The target was a heme-binding protein from Enterobacterales.

Target sequence: MKRIISCAILFSSMLSFTSTASGILTEKNLSLELADKLAQSAIQACSANNYNVAVTVVDRAGIPLVIKRMDNAGPHTVEASQMKAFTALTTKNPTENVMKNAQANAGAANLRDIPGFLLLAGGVPVKSGEEVVGAIGVGGAPGGHLDQQCALTALEKVLTK

The starting design was a 70-residue helical minibinder: SVSRADLEAMREFYREQFPEEAAEFDEALDRVIDDGSQEALARLAQWFGGESEDDLDQWLRFFKRHEARR

Structure prediction before any mutation:
Amino acid sequence: MKRIISCAILFSSMLSFTSTASGILTEKNLSLELADKLAQSAIQACSANNYNVAVTVVDRAGIPLVIKRMDNAGPHTVEASQMKAFTALTTKNPTENVMKNAQANAGAANLRDIPGFLLLAGGVPVKSGEEVVGAIGVGGAPGGHLDQQCALTALEKVLTK
Amino acid sequence: SVSRADLEAMREFYREQFPEEAAEFDEALDRVIDDGSQEALARLAQWFGGESEDDLDQWLRFFKRHEARR
Repeated sequence: MKRIISCAILFSSMLSFTSTASGILTEKNLSLELADKLAQSAIQACSANNYNVAVTVVDRAGIPLVIKRMDNAGPHTVEASQMKAFTALTTKNPTENVMKNAQANAGAANLRDIPGFLLLAGGVPVKSGEEVVGAIGVGGAPGGHLDQQCALTALEKVLTK
Repeated sequence: SVSRADLEAMREFYREQFPEEAAEFDEALDRVIDDGSQEALARLAQWFGGESEDDLDQWLRFFKRHEARR
């Protein structure tokens, strides 16, 4: 009798742990070290095709961790890369997909007018599983899809290792 | 909308920044000048990561803001 009650109490105590919530969130965030590797890898991917680019990597809050400008990258490229990264982070989507949705959906059309948004290809979220932990933006290739390819190549090379 | 002056500014910018791709860009730009169709505008917008005239206008507004700060 006495030992059966003791086993039931211990089993009940272990089940109680699953119901507790706190007011403090735990969230994944992109580190400076990983952001630097991503930016350098995107530069290398673009440089292999003789594209002079700027690359911005932002953390989960949209704050730049790394900004790298190649020599001779055009004067617009730094701000373009920052705006593409911020857009990808905030929307949690590649900026190409944001652009297409804004074009196809009248309710999304004004996203292009939000200060700091740039709805052109070249921005990509950085994910850990399903969680967006940052984003990368590239500006300066002779087409925004080429900017995006540099970012995707960097993500494949650095994150799938 | 995209003006003739805007198109020539884009041509000069592209020739300076991407001399190896300039001939192909010039062809896409000249098609907009000659034709003016939505298809020609969409094809030109792809050079800036867009797919429509609205996307090209977005890039031009962005570009003009940076020019005005010089």

The site on the target combined helical residues, including H76, E79, M83, M99, K100, R112 and D113, with loops at G74–P75, F117–A121 and G140–G143. Nothing was tested at the bench; all structures and effects on binding were predicted by a model. Each round made one mutation in the working design, meaning the best binder so far, and was compared with it.

## Round 1: F18M

Binder loop residue F18 lay against target G140, A141 and P142. With methionine there, computed binding was about level, and the working design kept F18. M18 still reached A141 and P142, which may have been enough to stand in for the ring.

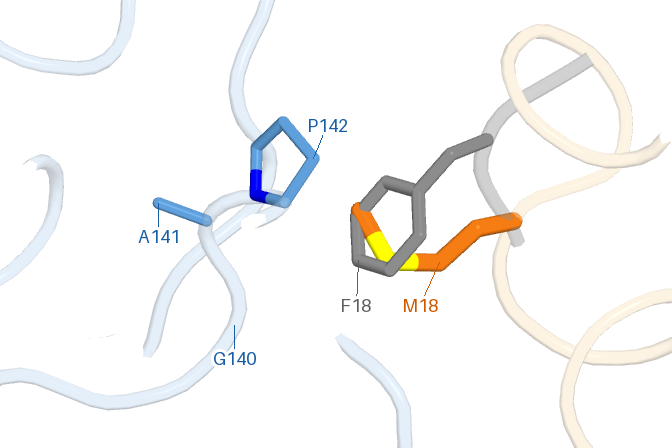
F18M near target G140, A141 and P142, with the old side chain gray, the new one orange and target residues blue. Only one of the repeated predictions is pictured each time, with dashes for its possible hydrogen bonds; a bond that most other predictions lack is treated as absent in the text.

## Round 2: D54A

D54, in binder helix 4, touched target R112. The predicted effect of alanine was positive, and D54A was carried forward. A54 still touched R112, while binder H66 lost its hydrogen bond to target E79. These contacts did not explain the gain.

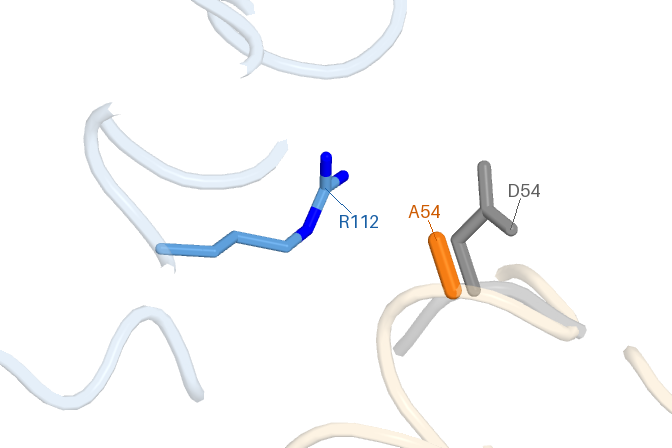
D54A beside target R112.

## Round 3: E51R

Binder loop residue E51 met target M99 and formed a salt bridge with K100, though it also sat near the like-charged E96. Arginine sent computed binding sharply down and was dropped. The variant could not be placed reliably, perhaps because a positive charge now faced K100.

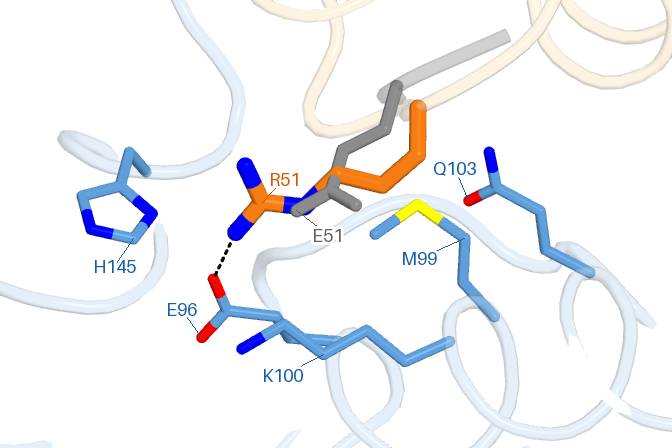
E51R with target E96, M99 and K100.

## Round 4: Q58R

From binder helix 4, Q58 rested against target R112, L118 and L119 and hydrogen-bonded to the L119 backbone. Q58R came out far behind in the prediction. Its binding position was uncertain; a longer, charged side chain may have fitted poorly beside R112.

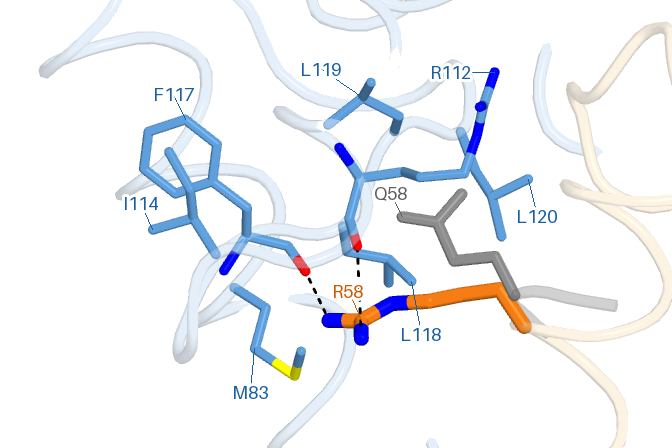
Q58R among target R112, L118 and L119.

## Round 5: F62Q

F62, also in helix 4, covered target H76, E79, A80 and M83. Glutamine had a strongly negative predicted effect. No dependable arrangement of the complex emerged, suggesting that this patch needed a broad nonpolar partner.

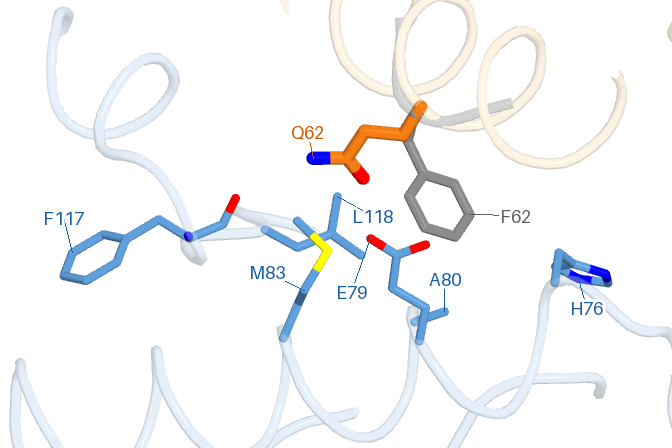
F62Q overlaid on the earlier design's pose, with target H76, E79, A80 and M83.

## Round 6: G50L

Binder loop residue G50 only grazed target M99, L120 and H145. Computed binding went far down with leucine. The binder's placement became unclear, possibly because the loop needed glycine's small size or backbone freedom.

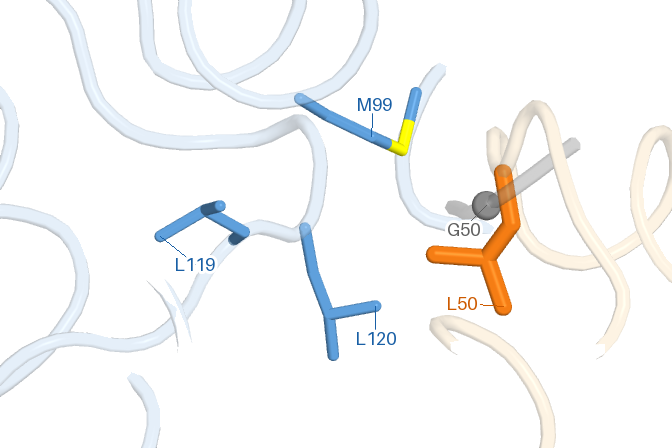
G50L near target M99, L119 and L120.

## Round 7: H66F

In the working design, H66 of helix 4 touched target P75 and H76 and hydrogen-bonded to the P75 backbone. Phenylalanine came out far ahead in the prediction and was kept. F66 met the same residues without the hydrogen bond, so a nonpolar ring probably suited their ring surfaces better.

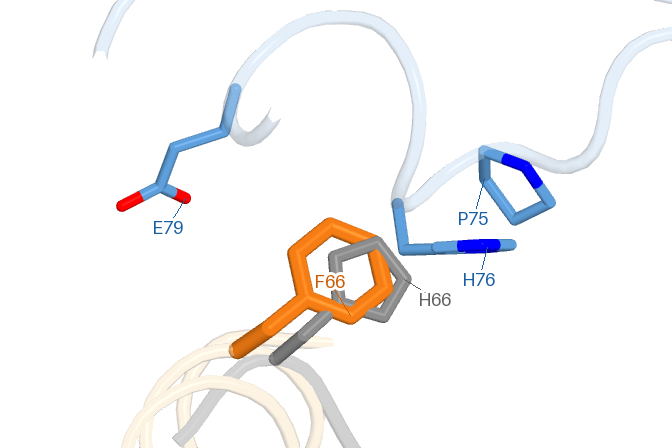
H66F with target P75, H76 and E79.

## Round 8: G49L

The backbone of binder loop residue G49 hydrogen-bonded to that of target A121. The predicted effect of leucine was strongly negative, and glycine stayed. The model found no convincing fit, likely because such closely paired backbones left little room for a side chain.

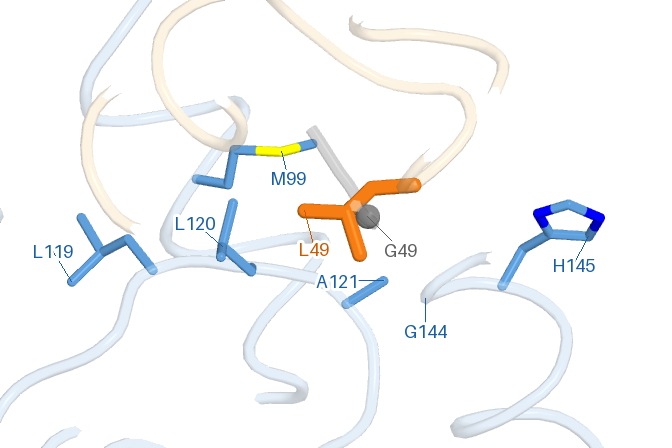
G49L overlaid on the earlier design's pose, near target L120, A121 and G144.

## Round 9: F48Q

F48, in binder helix 3, made only glancing contact with target L120 and G144. Glutamine took computed binding far down. Q48 brushed the same residues, while binder W47 gained contact with target P142 and binder F62 lost target L118. These shifts explained little; F48 may have supported the binder's own fold.

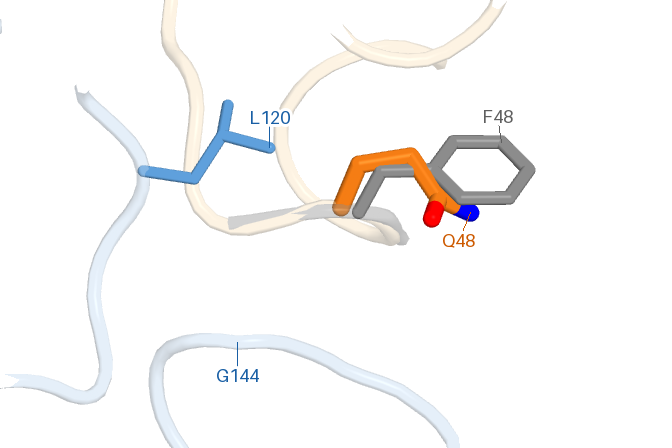
F48Q near target L120 and G144.

## Round 10: F66N

The binder's F66 ring lay against target P75 and H76. Asparagine came out behind in the prediction. N66 kept H76 and hydrogen-bonded to E79, but that apparently did not repay the loss of ring contact with P75.

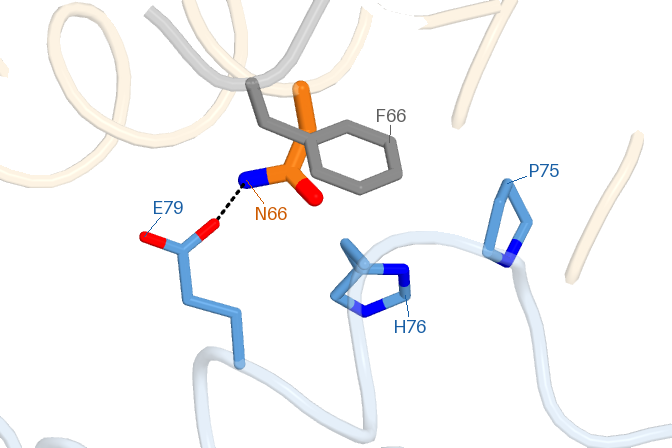
F66N beside target P75, H76 and E79.

## Round 11: Q58I

Isoleucine replaced binder Q58, which touched target R112, L118 and L119. Computed binding went down steeply. I58 met R112 and L120 but made no hydrogen bond to the L119 backbone, and binder A54 left R112. The branched, nonpolar side chain probably matched neither glutamine's shape nor its bonding.

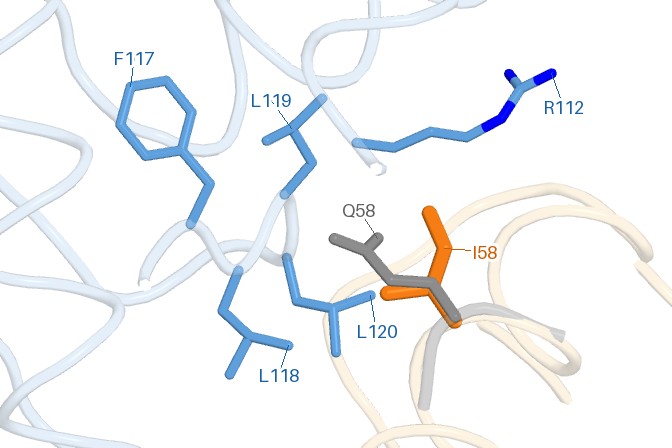
Q58I with target R112 and F117–L120.

## Round 12: F13W

F13, in binder helix 1, leaned on target H76. For tryptophan, the predicted effect was negative. W13 still met H76, but binder R69 lost its salt bridge to target E79, which binder F66 now touched, and binder F62 lost target L118. The larger ring may have nudged helix 4.

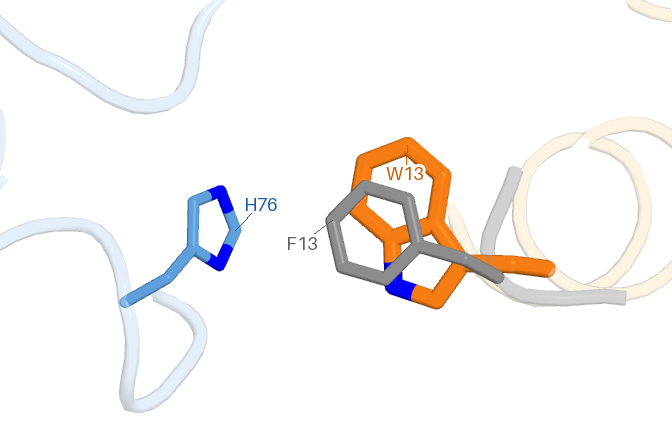
F13W beside target H76.

## Round 13: Q58Y

Tyrosine was tried in place of binder Q58, the hydrogen-bond partner of target L119. It finished far behind in the prediction. Y58 kept that bond, added one to the F117 backbone and reached L120. However, binder A54 lost target R112, and binder R61 lost its salt bridge to target D113, suggesting that the bulky ring disturbed its neighbors.

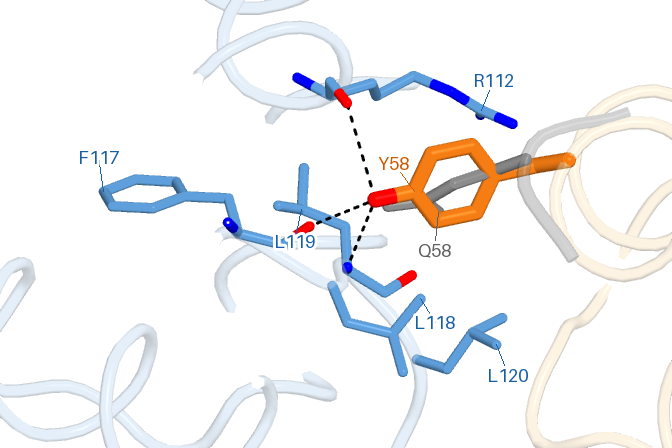
Q58Y with target R112 and F117–L120.

## Round 14: E51K

Binder E51 touched target M99 and paired with K100. With lysine, computed binding went far down. As with arginine, the complex had no reliable geometry, consistent with a cost for reversing the charge opposite K100.

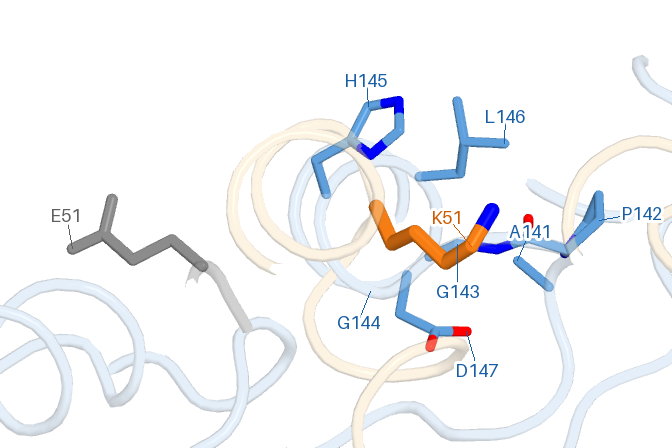
E51K overlaid on the earlier design's pose, with target A141–D147.

## Round 15: F18M

Binder F18 still contacted target G140, A141 and P142, now in a working design carrying A54 and F66. Methionine raised computed binding and was carried forward. M18 lay against target G74 and H76 instead, and binder F13 and Q17 gained contact with P75. Target P142 picked up binder W47 but lost E21 and a hydrogen bond from Y14, while binder A54 left target R112. Since this mutation was neutral in round 1, its benefit likely depended on the intervening changes.

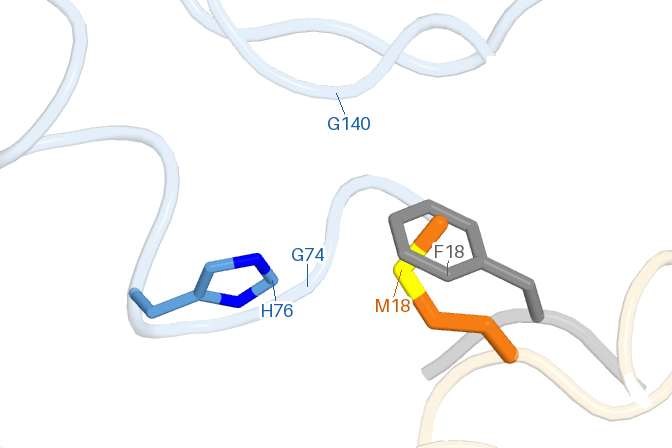
F18M with the old binder overlaid on the new pose, near target G74, H76 and G140.

## Round 16: M18S

Serine replaced binder M18, which reached target G74 and H76. The predicted effect was negative, so methionine stayed. S18, probably too short, made no lasting target contact. Binder F13 and Q17 lost target P75, and contacts gained elsewhere apparently did not compensate.

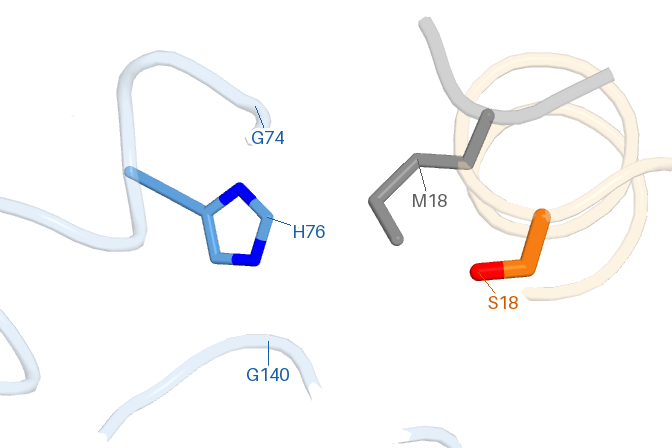
M18S near target G74, H76 and G140.

## Round 17: G49F

Binder G49 was paired backbone to backbone with target A121. Phenylalanine fell far behind in the prediction. Like leucine, it left the binder without a well-defined placement, again pointing to a lack of space.

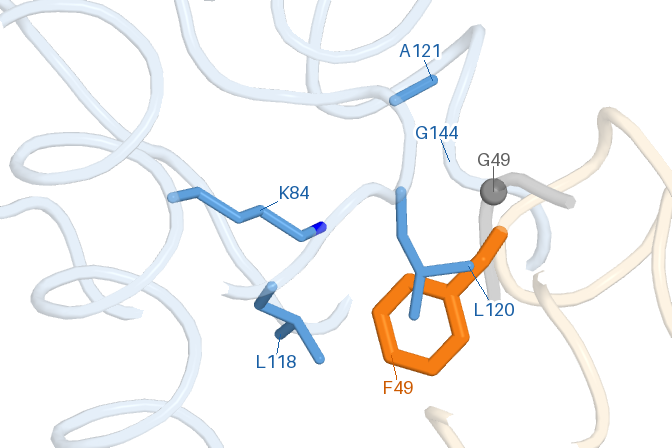
G49F overlaid on the earlier design's pose, near target L120, A121 and G144.

## Round 18: F66N

Binder F66, against target P75 and H76, was changed to asparagine with M18 now present. Computed binding went down by a large margin. N66 hydrogen-bonded to E79 but lost both ring contacts, and binder F13 and Q17 also left P75. Although Q17 gained a hydrogen bond to target G74 and M18 reached target A141 and P142, uncovering P75 probably mattered more.

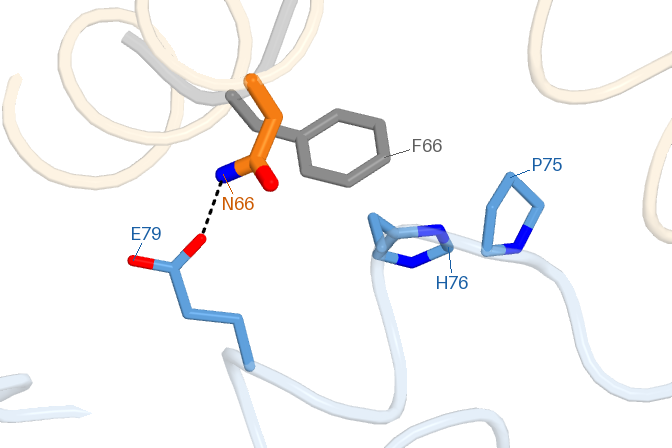
F66N with target P75, H76 and E79.

## Round 19: Q17Y

Q17, in binder helix 1, touched target P75. Tyrosine came out ahead in the prediction and joined the working design. Y17 kept that contact, plausibly offering proline a better surface with its aromatic ring. Elsewhere, binder E21 regained target P142, binder S52 hydrogen-bonded to target Q103, and binder E51 was no longer close to target E96.

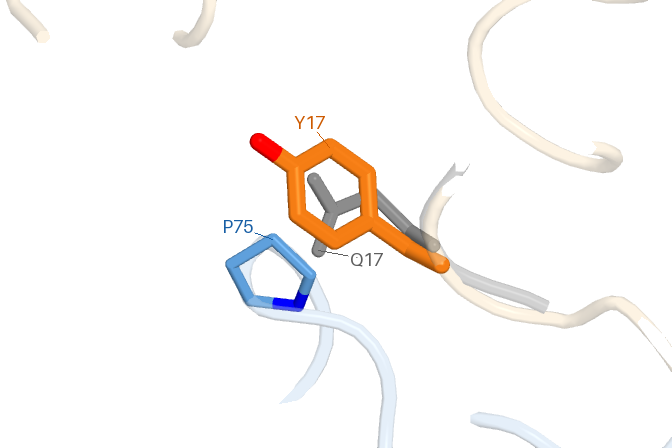
Q17Y beside target P75.

## The final design

The best design overall carried Q17Y, F18M, D54A and H66F. It came out far ahead of the start in the prediction, with a confidently modelled interface.

Final sequence: SVSRADLEAMREFYREYMPEEAAEFDEALDRVIDDGSQEALARLAQWFGGESEADLDQWLRFFKRFEARR

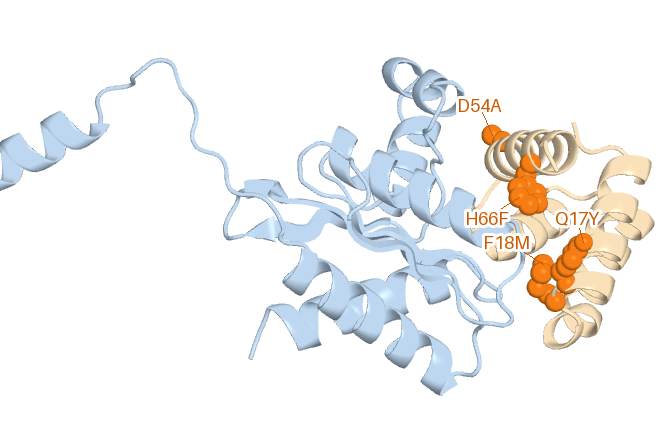
The final complex, with the target pale blue, the binder pale orange and side chains that differ from the start as orange spheres.

## What this target wants from a binder

The predictions favored aromatic and nonpolar cover over target G74, P75, H76 and the adjoining helix. On the binder, that meant phenylalanine at 13, 62 and 66, tyrosine at 17 and, once A54 and F66 were present, methionine at 18. Polar replacements at 18, 62 and 66 lowered computed binding, as did the larger tryptophan at 13.

Across the rest of the site, they favored glycine at binder positions 49 and 50, where the loop approached target A121, glutamate at 51 opposite target K100, and glutamine at 58 against the target L119 backbone. Alanine was preferred to aspartate at 54, and phenylalanine to glutamine at 48. Binder R61 and R69 formed salt bridges with target D113 and E79, though neither was varied. By these predictions, a binder should avoid bulk at 49 or 50, positive charge at 51, and larger or branched side chains at 58, even one that adds a hydrogen bond.